The target is an ATP-binding protein from Pseudomonadota, or possibly one domain of it. The binder, an antibody Fv, sits on a site made of a short helical turn, the loop after it and the exposed face of the next helix.

Target sequence: MGMSRDTLMKYLTEAFPDAEITLTDLAGDDNHWQAEIVSTAFAGVPRVRQHQMVYDALKGDMGGVLHALALKTRAP

Starting Fv: VH: EVQLVQSGAEVKKPGESLKISCKGSGYNFAYHYIGWVRQMPGKGLEWMGDIFPKLGYIYYSEKFKVQVTISADKSISTAYLQWSSLKASDTAMYYCARGSGSDSLQKDYWGQGTLVTVSS VL: DIVMTQTPLSLSVTPGQPASISCRSSQSLVYVDGINLLHWYLQKPGQSPQLLIYEASNRFEGVPDRFSGSGSGTDFTLKISRVEAEDVGVYYCMQTIAQSNTFGQGTKVEIK

In silico complex, binder last:
């Protein structure tokens, strides 16, 4: 079962309060998301660790759906 | 030249505290992960955790996260590994290692190791 | 945690002969852009570990070309085309794709 746009945005905003976040529902089903996240939290951080920080922000509600979230992370 | 220089060997008793250090030079210390790796006598390598000194982000191995504290002081380019109460089973060689600046985080440079011996 | 299994755990090699070490992971190590987050280290007797191969197949600076890495996904191989006396030590694979990094149990290489 997927996660609504509002719930996903809430978790991401809480974890990355300075971030510019763009969510795209890739299949129109609330189940396959792309998240582009631009945050100072990622400055100088290796990409594998950037993605791990995002998954940590969501792990309580994203357990079985991690494969359904495409990430694009960067610093401003 | 990138160098990681660790503090000297320690001989301690169970219950004592300890903080060992790893000083990095020859690169921008704050912008590279520093990881800690344990090697028990005659055994293999175990990743304990790492820290990104610029922002203070830390990940711990589940095995070690309640046993040790990882920290860094970027003003003196130094990372630390710390126990509040040592056990005999903490007897091991401890290495620090620098994560590469690439996305892949491989450990490209290593300290010389700090031998910690904990015995009654 | 991702389990890393090395085989064999011990190798005795005649000088000048090839050696091959396998590393198998419990989960795929393929990351974005098809890059495998699998790295190889050598720990010579009495020394700190040193990086040999990163991202499955890239030799680190200063590593002789007799060392090569290959594989993808869950199965990886380190090869030494002609073993020399200075290659003695314990070889470890390591993954960095997961939050908790893990090493294989090590492969001891000796000269016979």
């Amino acid at each position: 079962m997927g996660m609504s746009r509002d719930t996903l945005m809430k978790y991401l905003t809480e974890a990355f309060p300075d971030a510019e976040i763009t969510l795209t529902d890739l299949a129109g089903d609330d189940n396959h998301w792309q998240a582009e996240i631009v945050s100072t939290a990622f400055a100088g951080v290796p990409r594998v660790r950037q993605h791990q920080m995002v998954y940590d922000a969501l792990k309580g509600d994203m357990g079985g759906v991690l494969h359904a979230l495409a990430l694009k992370t960067r610093a401003p | 030249e990138v160098q990681l220089v660790q503090s000297g060997a320690e001989v301690k008793k169970p219950g004592e505290s300890l903080k060992i250090s790893c000083k990095g030079s020859g690169y921008n210390f704050a912008y590279h992960y520093i990881g800690w790796v344990r090697q028990m006598p005659g055994k293999g390598l175990e990743w304990m955790g790492d820290i990104f000194p610029k922002l203070g982000y830390i990940y711990y191995s589940e095995k070690f996260k309640v046993q040790v504290t990882i920290s860094a002081d970027k003003s003196i380019s130094t990372a630390y590994l710390q126990w509040s109460s040592l056990k005999a089973s903490d007897t091991a060689m401890y290495y620090c290692a620098r994560g590469s600046g690439s996305d892949s985080l491989q450990k490209d440079y290593w300290g010389q190791g700090t031998l910690v011996t904990v015995s009654s | 945690d991702i389990v890393m299994t090395q085989t064999p755990l011990s190798l005795s090699v005649t000088p000048g002969q090839p050696a091959s070490i396998s590393c198998r992971s419990s989960q795929s190590l393929v990351y974005v852009d098809g890059i495998n987050l699998l790295h190889w280290y050598l720990q010579k007797p009495g020394q700190s570990p040193q990086l040999l191969i990163y991202e499955a197949s890239n030799r680190f600076e200063g590593v002789p070309d007799r060392f090569s890495g290959s594989g993808s996904g869950t199965d990886f191989t380190l090869k030494i085309s002609r073993v020399e006396a200075e290659d003695v030590g314990v070889y470890y694979c390591m993954q960095t794709i997961a939050q908790s990094n893990t090493f294989g149990q090590g492969t001891k290489v000796e000269i016979k």

None of these binders has been made or assayed, so every structure and binding effect here is a prediction. Numbering is sequential along each chain rather than following an antibody scheme. Binder residues are marked VH or VL, and unmarked residues belong to the target.

## Mutant 1: VL 101

The edit is VL asparagine 101 to tryptophan, in CDR-L3, where the asparagine only grazes Arg49. When this is modeled, the complex is greatly destabilized relative to the start. No reliable binding pose emerges, so there are no new contacts to read. My guess is that an indole is too bulky so close to Arg49, which forms a salt bridge with VH Asp50.

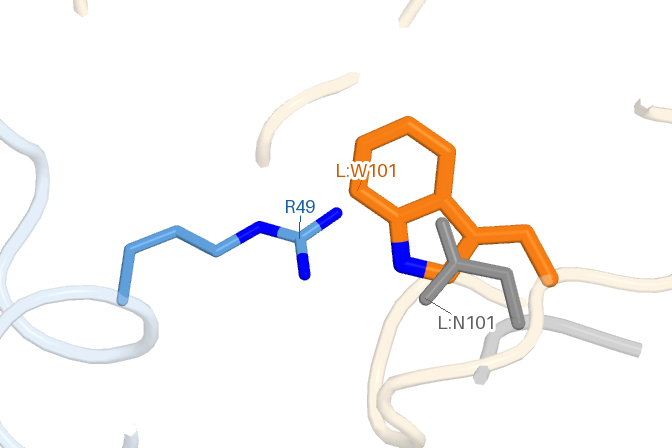
VL asparagine 101 to tryptophan near Arg49, with the old side chain in gray, the new one in orange and the target in blue. The close-ups each come from a single predicted structure, whose polar contacts are dashed; only those that persist from model to model count as bonds in the text.

## Mutant 2: VH 52

VH phenylalanine 52 to proline replaces a CDR-H2 ring that lies against Gly44 and Val45. Given this edit, the Fv is expected to bind far worse. It has no dependable placement on the target. Proline removes a flat packing surface and constrains the backbone, and either could be responsible.

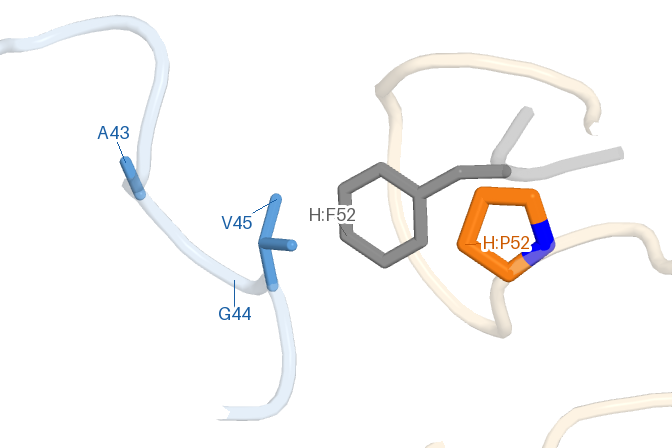
VH phenylalanine 52 to proline, beside Ala43, Gly44 and Val45.

## Mutant 3: VH 54

VH lysine 54 to arginine changes a CDR-H2 residue that has no lasting contact with the target. This variant is predicted to bind more avidly than the running best, and it takes over that role. The arginine hydrogen-bonds to the backbone of Ala41 and Ala43 and rests against Ala43. Since the charge is unchanged, the gain probably comes from the reach and spread of the guanidinium, which suits carbonyls exposed at the end of a helical turn.

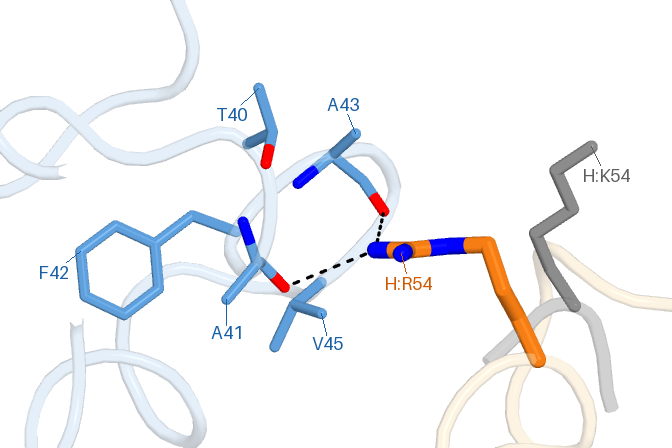
VH lysine 54 to arginine, with Thr40 through Ala43 and Val45.

## Mutant 4: VH 31

VH tyrosine 31 to tryptophan enlarges a CDR-H1 ring that leans on Ala43. Evaluated for its effect on binding, the edit is predicted to be unfavorable. Tryptophan covers Gly44 as well as Ala43, but VH Arg54 loses its hydrogen bond to Ala41. The extra packing may come at the expense of that neighbor's position.

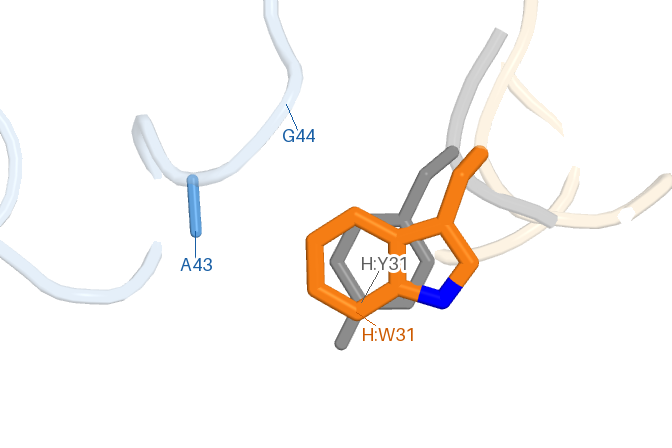
VH tyrosine 31 to tryptophan, next to Ala43 and Gly44.

## Mutant 5: VL 97

VL isoleucine 97 to valine trims a CDR-L3 side chain that just brushes Val48. In the model, the stability of the complex is essentially unaffected, and isoleucine stays. Valine makes only glancing contact with Val48 and Gln52, while VH Leu105 picks up Pro46. The deleted methyl group apparently contributes little.

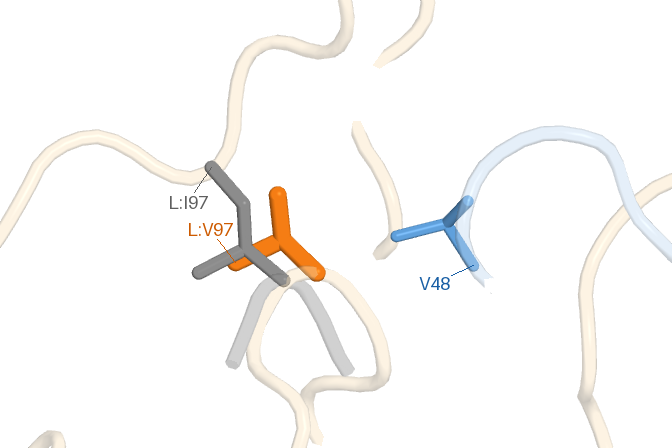
VL isoleucine 97 to valine, near Val48.

## Mutant 6: VH 31 and 33

This mutant pairs VH tyrosine 31 to glutamate with VH tyrosine 33 to alanine. The first ring touches Ala43, and the second lies on Pro46 and Arg49. With both edits, the Fv is expected to bind much worse. The prediction settles on no convincing pose. Stripping the aromatic surface from CDR-H1 is a plausible cause, though the loss cannot be divided between the edits.

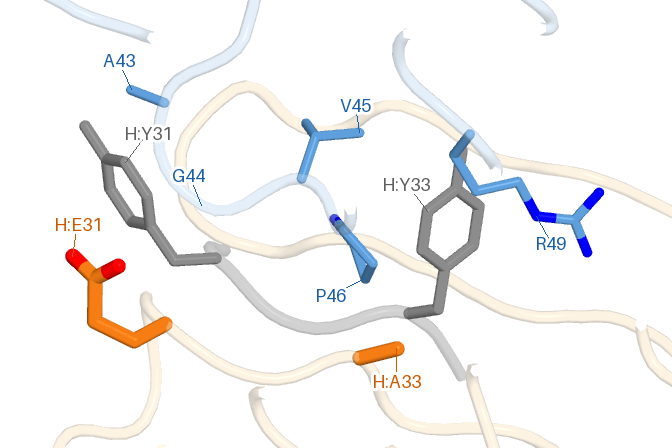
VH tyrosine 31 to glutamate and VH tyrosine 33 to alanine, with Ala43 through Pro46 and Arg49.

## Mutant 7: VH 103

The edit is VH aspartate 103 to tyrosine, in CDR-H3. The aspartate packs against Arg47, forms a salt bridge with it and hydrogen-bonds to its backbone. The variant is predicted to bind less avidly than the running best. Tyrosine still lies on Arg47 and makes a main-chain hydrogen bond with Val48, but the salt bridge is gone and VH Tyr59 comes away from Gln52. Packing seems a poor substitute for the charge pair.

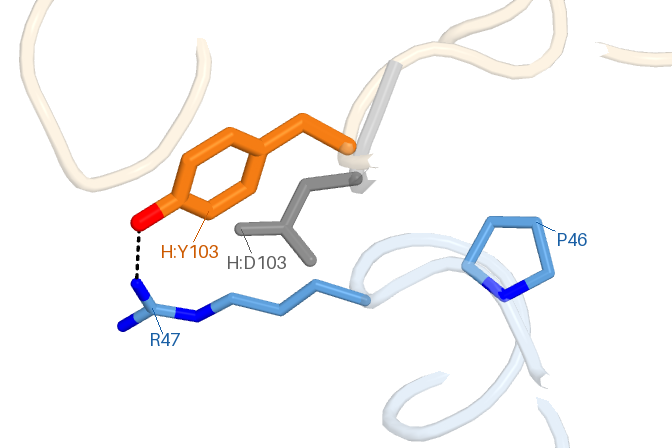
VH aspartate 103 to tyrosine, beside Pro46 and Arg47.

## Mutant 8: VH 54 and 103

Here VH arginine 54 to lysine comes with VH aspartate 103 to glycine. The arginine holds the backbone of Ala41 and Ala43, and the aspartate pairs with Arg47. The computed call on binding is strongly unfavorable, and no trustworthy pose remains. The starting Fv has a defined interface with VH Lys54 and differs from this mutant only at VH 103. That implicates the glycine, perhaps through lost charge or a floppier CDR-H3.

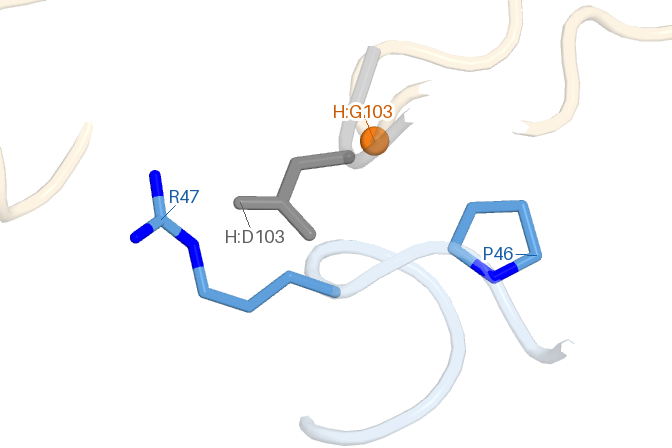
VH aspartate 103 to glycine, with Pro46 and Arg47.

## Mutant 9: VL 33

VL aspartate 33 to isoleucine replaces the CDR-L1 salt bridge partner of Arg47. When it is modeled, the complex is destabilized. Isoleucine hardly reaches Arg47, and VH Asp103 loses its hydrogen bond to that residue's backbone. Together with mutant 7, this suggests that Arg47 is best met by a carboxylate from each chain.

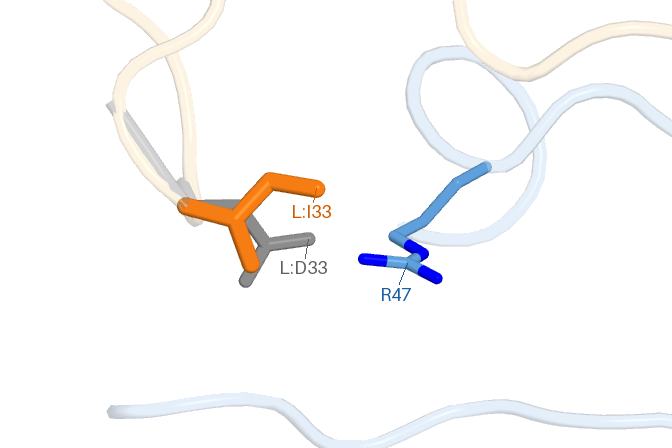
VL aspartate 33 to isoleucine, next to Arg47.

## Mutant 10: VH 105

VH leucine 105 to asparagine puts a polar group in CDR-H3 where leucine presses on Val48 and Arg49. Given this edit, the Fv is expected to bind better, so the asparagine joins VH Arg54 in the running best. It sits against Pro46 instead, and VH Asp103 loses its hydrogen bond to the Arg47 backbone. These contacts do not explain the gain. Possibly a compact polar residue is easier to accommodate near the target's arginines.

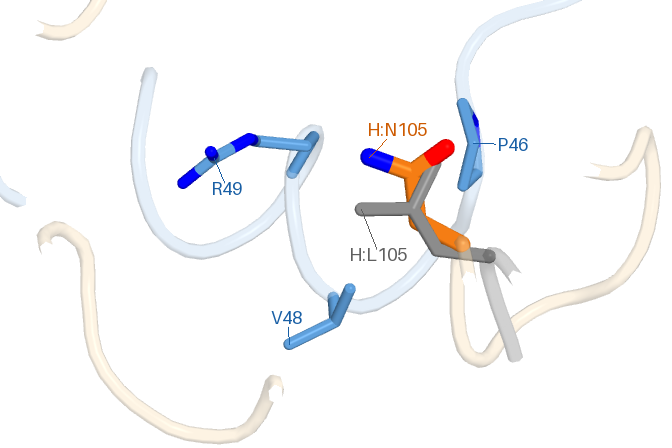
VH leucine 105 to asparagine, among Pro46, Val48 and Arg49.

## Mutant 11: VH 105

VH asparagine 105 to methionine swaps the amide resting on Pro46 for a longer, nonpolar chain. This variant is predicted to bind less avidly than the running best. Methionine reaches Pro46, Val48 and Arg49, and VH Asp103 regains its bond to the Arg47 backbone. However, VH Tyr59 loses its bond to the Met53 backbone and its packing against Asp56, and the VL Ile97 backbone lets go of Gln52. I read this as local bulk disturbing the fit farther along the helix.

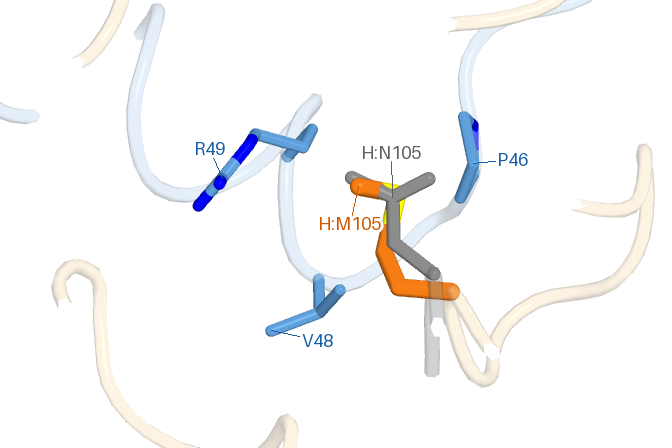
VH asparagine 105 to methionine, with Pro46, Val48 and Arg49.

## Mutant 12: VH 57

VH tyrosine 57 to phenylalanine alters a CDR-H2 residue that lies on Met53 and hydrogen-bonds to Asp56. The predicted effect on binding is unfavorable. The ring keeps its place on Met53, but the bond to Asp56 disappears. As only the hydroxyl differs, that bond is very probably worth having.

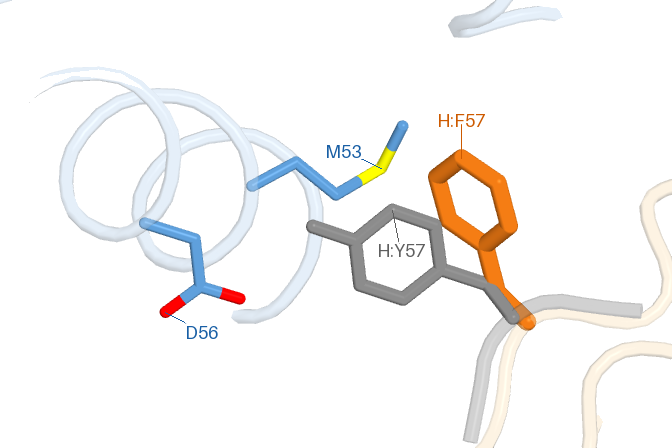
VH tyrosine 57 to phenylalanine, beside Met53 and Asp56.

## Mutant 13: VH 59 and 103

The edits are VH tyrosine 59 to glutamine and VH aspartate 103 to arginine. The CDR-H2 tyrosine lies along Arg49, Gln52 and Asp56, hydrogen-bonding to Asp56 and the Met53 backbone. The aspartate pairs with Arg47 and shares a main-chain hydrogen bond with Val48. When the pair is modeled, the complex is severely destabilized.

The Fv adopts a different pose, with VH Gln59 on Lys10, and VH Arg103 touching Ala15 and bonding through its backbone to target Lys59. Repulsion from Arg47 and removal of the ring could both drive the move.

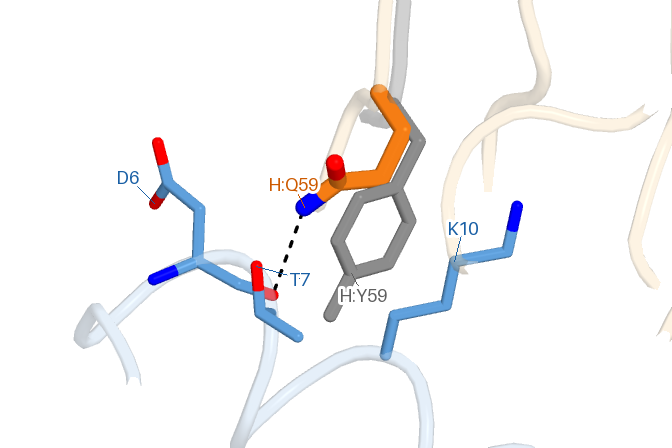
VH tyrosine 59 to glutamine near Asp6, Thr7 and Lys10, with the old binder laid onto the new pose.

## Mutant 14: VL 31 and 99

This mutant combines VL tyrosine 31 to phenylalanine with VL glutamine 99 to lysine. The CDR-L1 tyrosine touches Val48 and His51, and hydrogen-bonds to His51 and the Arg47 backbone. The CDR-L3 glutamine rests on Gln52, hydrogen-bonds to Asp56 and uses its backbone to bond to Arg49. With these edits the Fv is expected to bind better, and both are carried forward.

Phenylalanine gives up the hydrogen bonds and packs across Arg47, Val48 and His51. Lysine keeps the Arg49 and Gln52 contacts and forms a salt bridge with Asp56. The gain could come from the ring's fit, the new charge pair or both, since neither edit is tried alone.

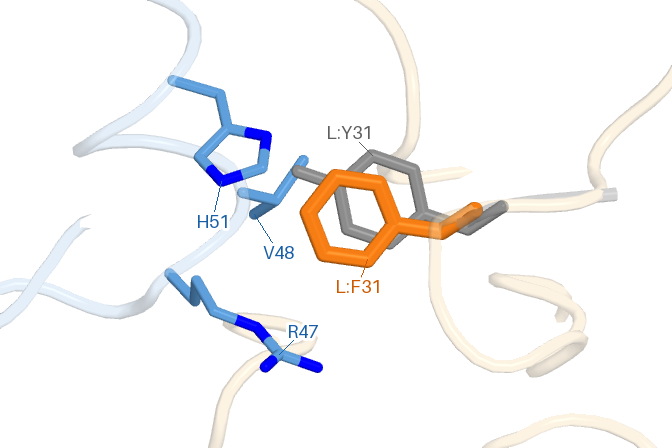
VL tyrosine 31 to phenylalanine, with Arg47, Val48 and His51.

## Mutant 15: VH 31 and 105

VH tyrosine 31 to isoleucine and VH asparagine 105 to phenylalanine change residues that touch Ala43 and Pro46, respectively. The variant is predicted to bind less avidly than the running best. Isoleucine only skims Gly44, while phenylalanine spans Pro46, Val48 and Arg49. VH Arg54 loses its bond to Ala41, and VH Tyr57 trades its bond to Asp56 for one to the Ala41 backbone. Either edit may be unsettling the nearby polar contacts, as in mutants 4 and 11.

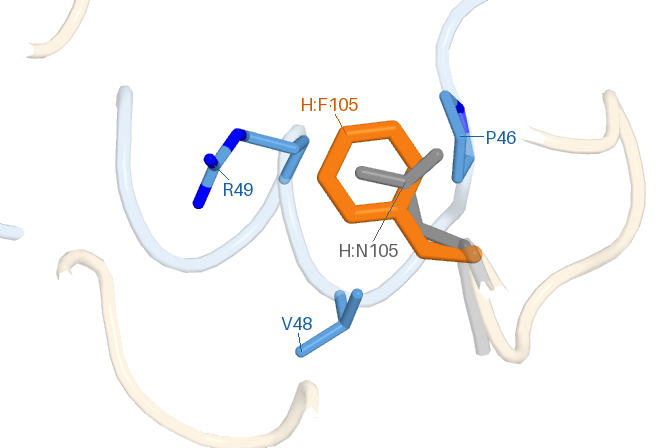
VH asparagine 105 to phenylalanine, near Pro46, Val48 and Arg49.

## Mutant 16: VH 33

VH tyrosine 33 to phenylalanine takes the hydroxyl off the ring that covers Pro46 and Arg49. The computed call on binding is neutral, so tyrosine stays. Phenylalanine packs against the same residues, and VH Tyr59 gains contact with Gln52. Unlike the hydroxyl of VH Tyr57, this one has no hydrogen bond to the target, which probably makes it dispensable.

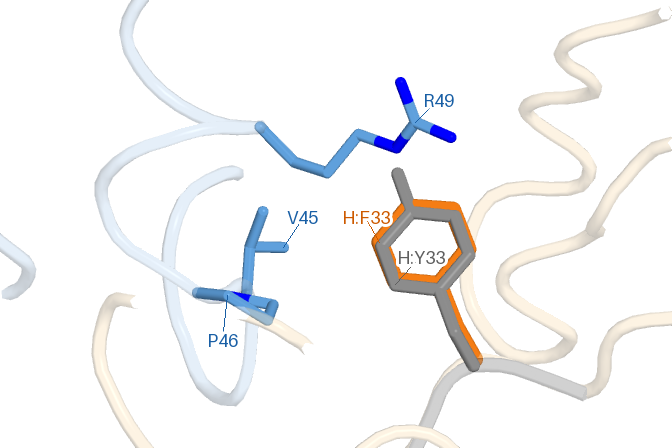
VH tyrosine 33 to phenylalanine, beside Val45, Pro46 and Arg49.

## Mutant 17: VH 52 and VL 99

VH phenylalanine 52 to leucine comes with VL lysine 99 to asparagine. The ring covers Gly44 and Val45, while the lysine contacts Arg49 and Gln52 and pairs with Asp56. Modeling them together leaves the complex greatly destabilized.

Leucine scarcely reaches the loop, and asparagine keeps the Arg49 and Gln52 contacts but offers Asp56 only a hydrogen bond. VH Tyr31 leaves Ala43, VH Arg54 loses its bond to Ala41, and VH Tyr57 loses its bond to Asp56. New contacts from VH Tyr59 to the Gln52 backbone and from VL Val32 to Arg47 evidently do not compensate. Looser loop packing and the missing salt bridge may both contribute.

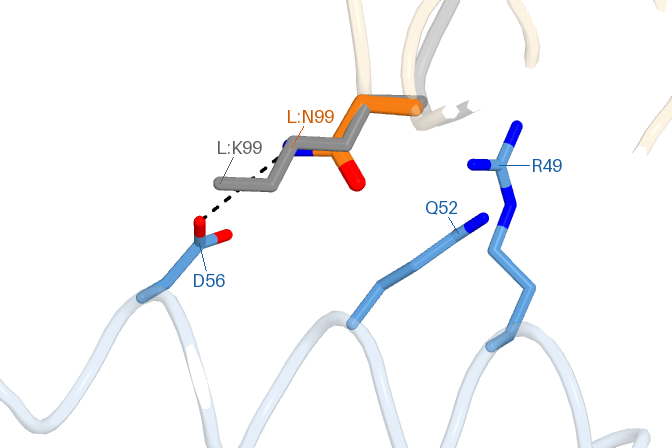
VL lysine 99 to asparagine, with Arg49, Gln52 and Asp56.

## The overall best and what the target wants

The overall best is mutant 14, which is predicted to bind far better than the start and has a confidently modeled interface. It carries VH lysine 54 to arginine, VH leucine 105 to asparagine, VL tyrosine 31 to phenylalanine and VL glutamine 99 to lysine.

Final Fv: VH: EVQLVQSGAEVKKPGESLKISCKGSGYNFAYHYIGWVRQMPGKGLEWMGDIFPRLGYIYYSEKFKVQVTISADKSISTAYLQWSSLKASDTAMYYCARGSGSDSNQKDYWGQGTLVTVSS VL: DIVMTQTPLSLSVTPGQPASISCRSSQSLVFVDGINLLHWYLQKPGQSPQLLIYEASNRFEGVPDRFSGSGSGTDFTLKISRVEAEDVGVYYCMQTIAKSNTFGQGTKVEIK

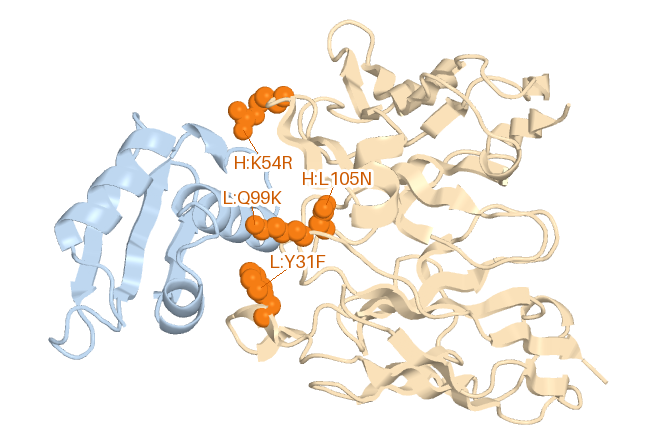
The whole final complex, with the target in pale blue, the binder in pale orange and the side chains that differ from the start as orange spheres.

The predictions favor a binder that matches the site's charges. Arg47 wants both VH Asp103 and VL Asp33, and Arg49 pairs with VH Asp50, although that position is never varied. Asp56 is served by the hydroxyls of VH Tyr57 and VH Tyr59 and by VL Lys99. That lysine is favored in combination with VL Phe31, which lies over Arg47, Val48 and His51.

Along the turn and loop, the models favor arginine at VH 54 to reach the backbone, and aromatic rings for packing: tyrosine at VH 31, phenylalanine at VH 52 and either one at VH 33. VH 105 does best with a small polar asparagine, while VL 97 accepts isoleucine or valine.

The predictions argue against removing either acid beside Arg47, stripping the rings that cover the loop, putting tryptophan at VH 31 or VL 101, and filling VH 105 with a large hydrophobic residue. On this site, added local packing often comes with lost hydrogen bonds elsewhere, so judge each edit across the whole interface.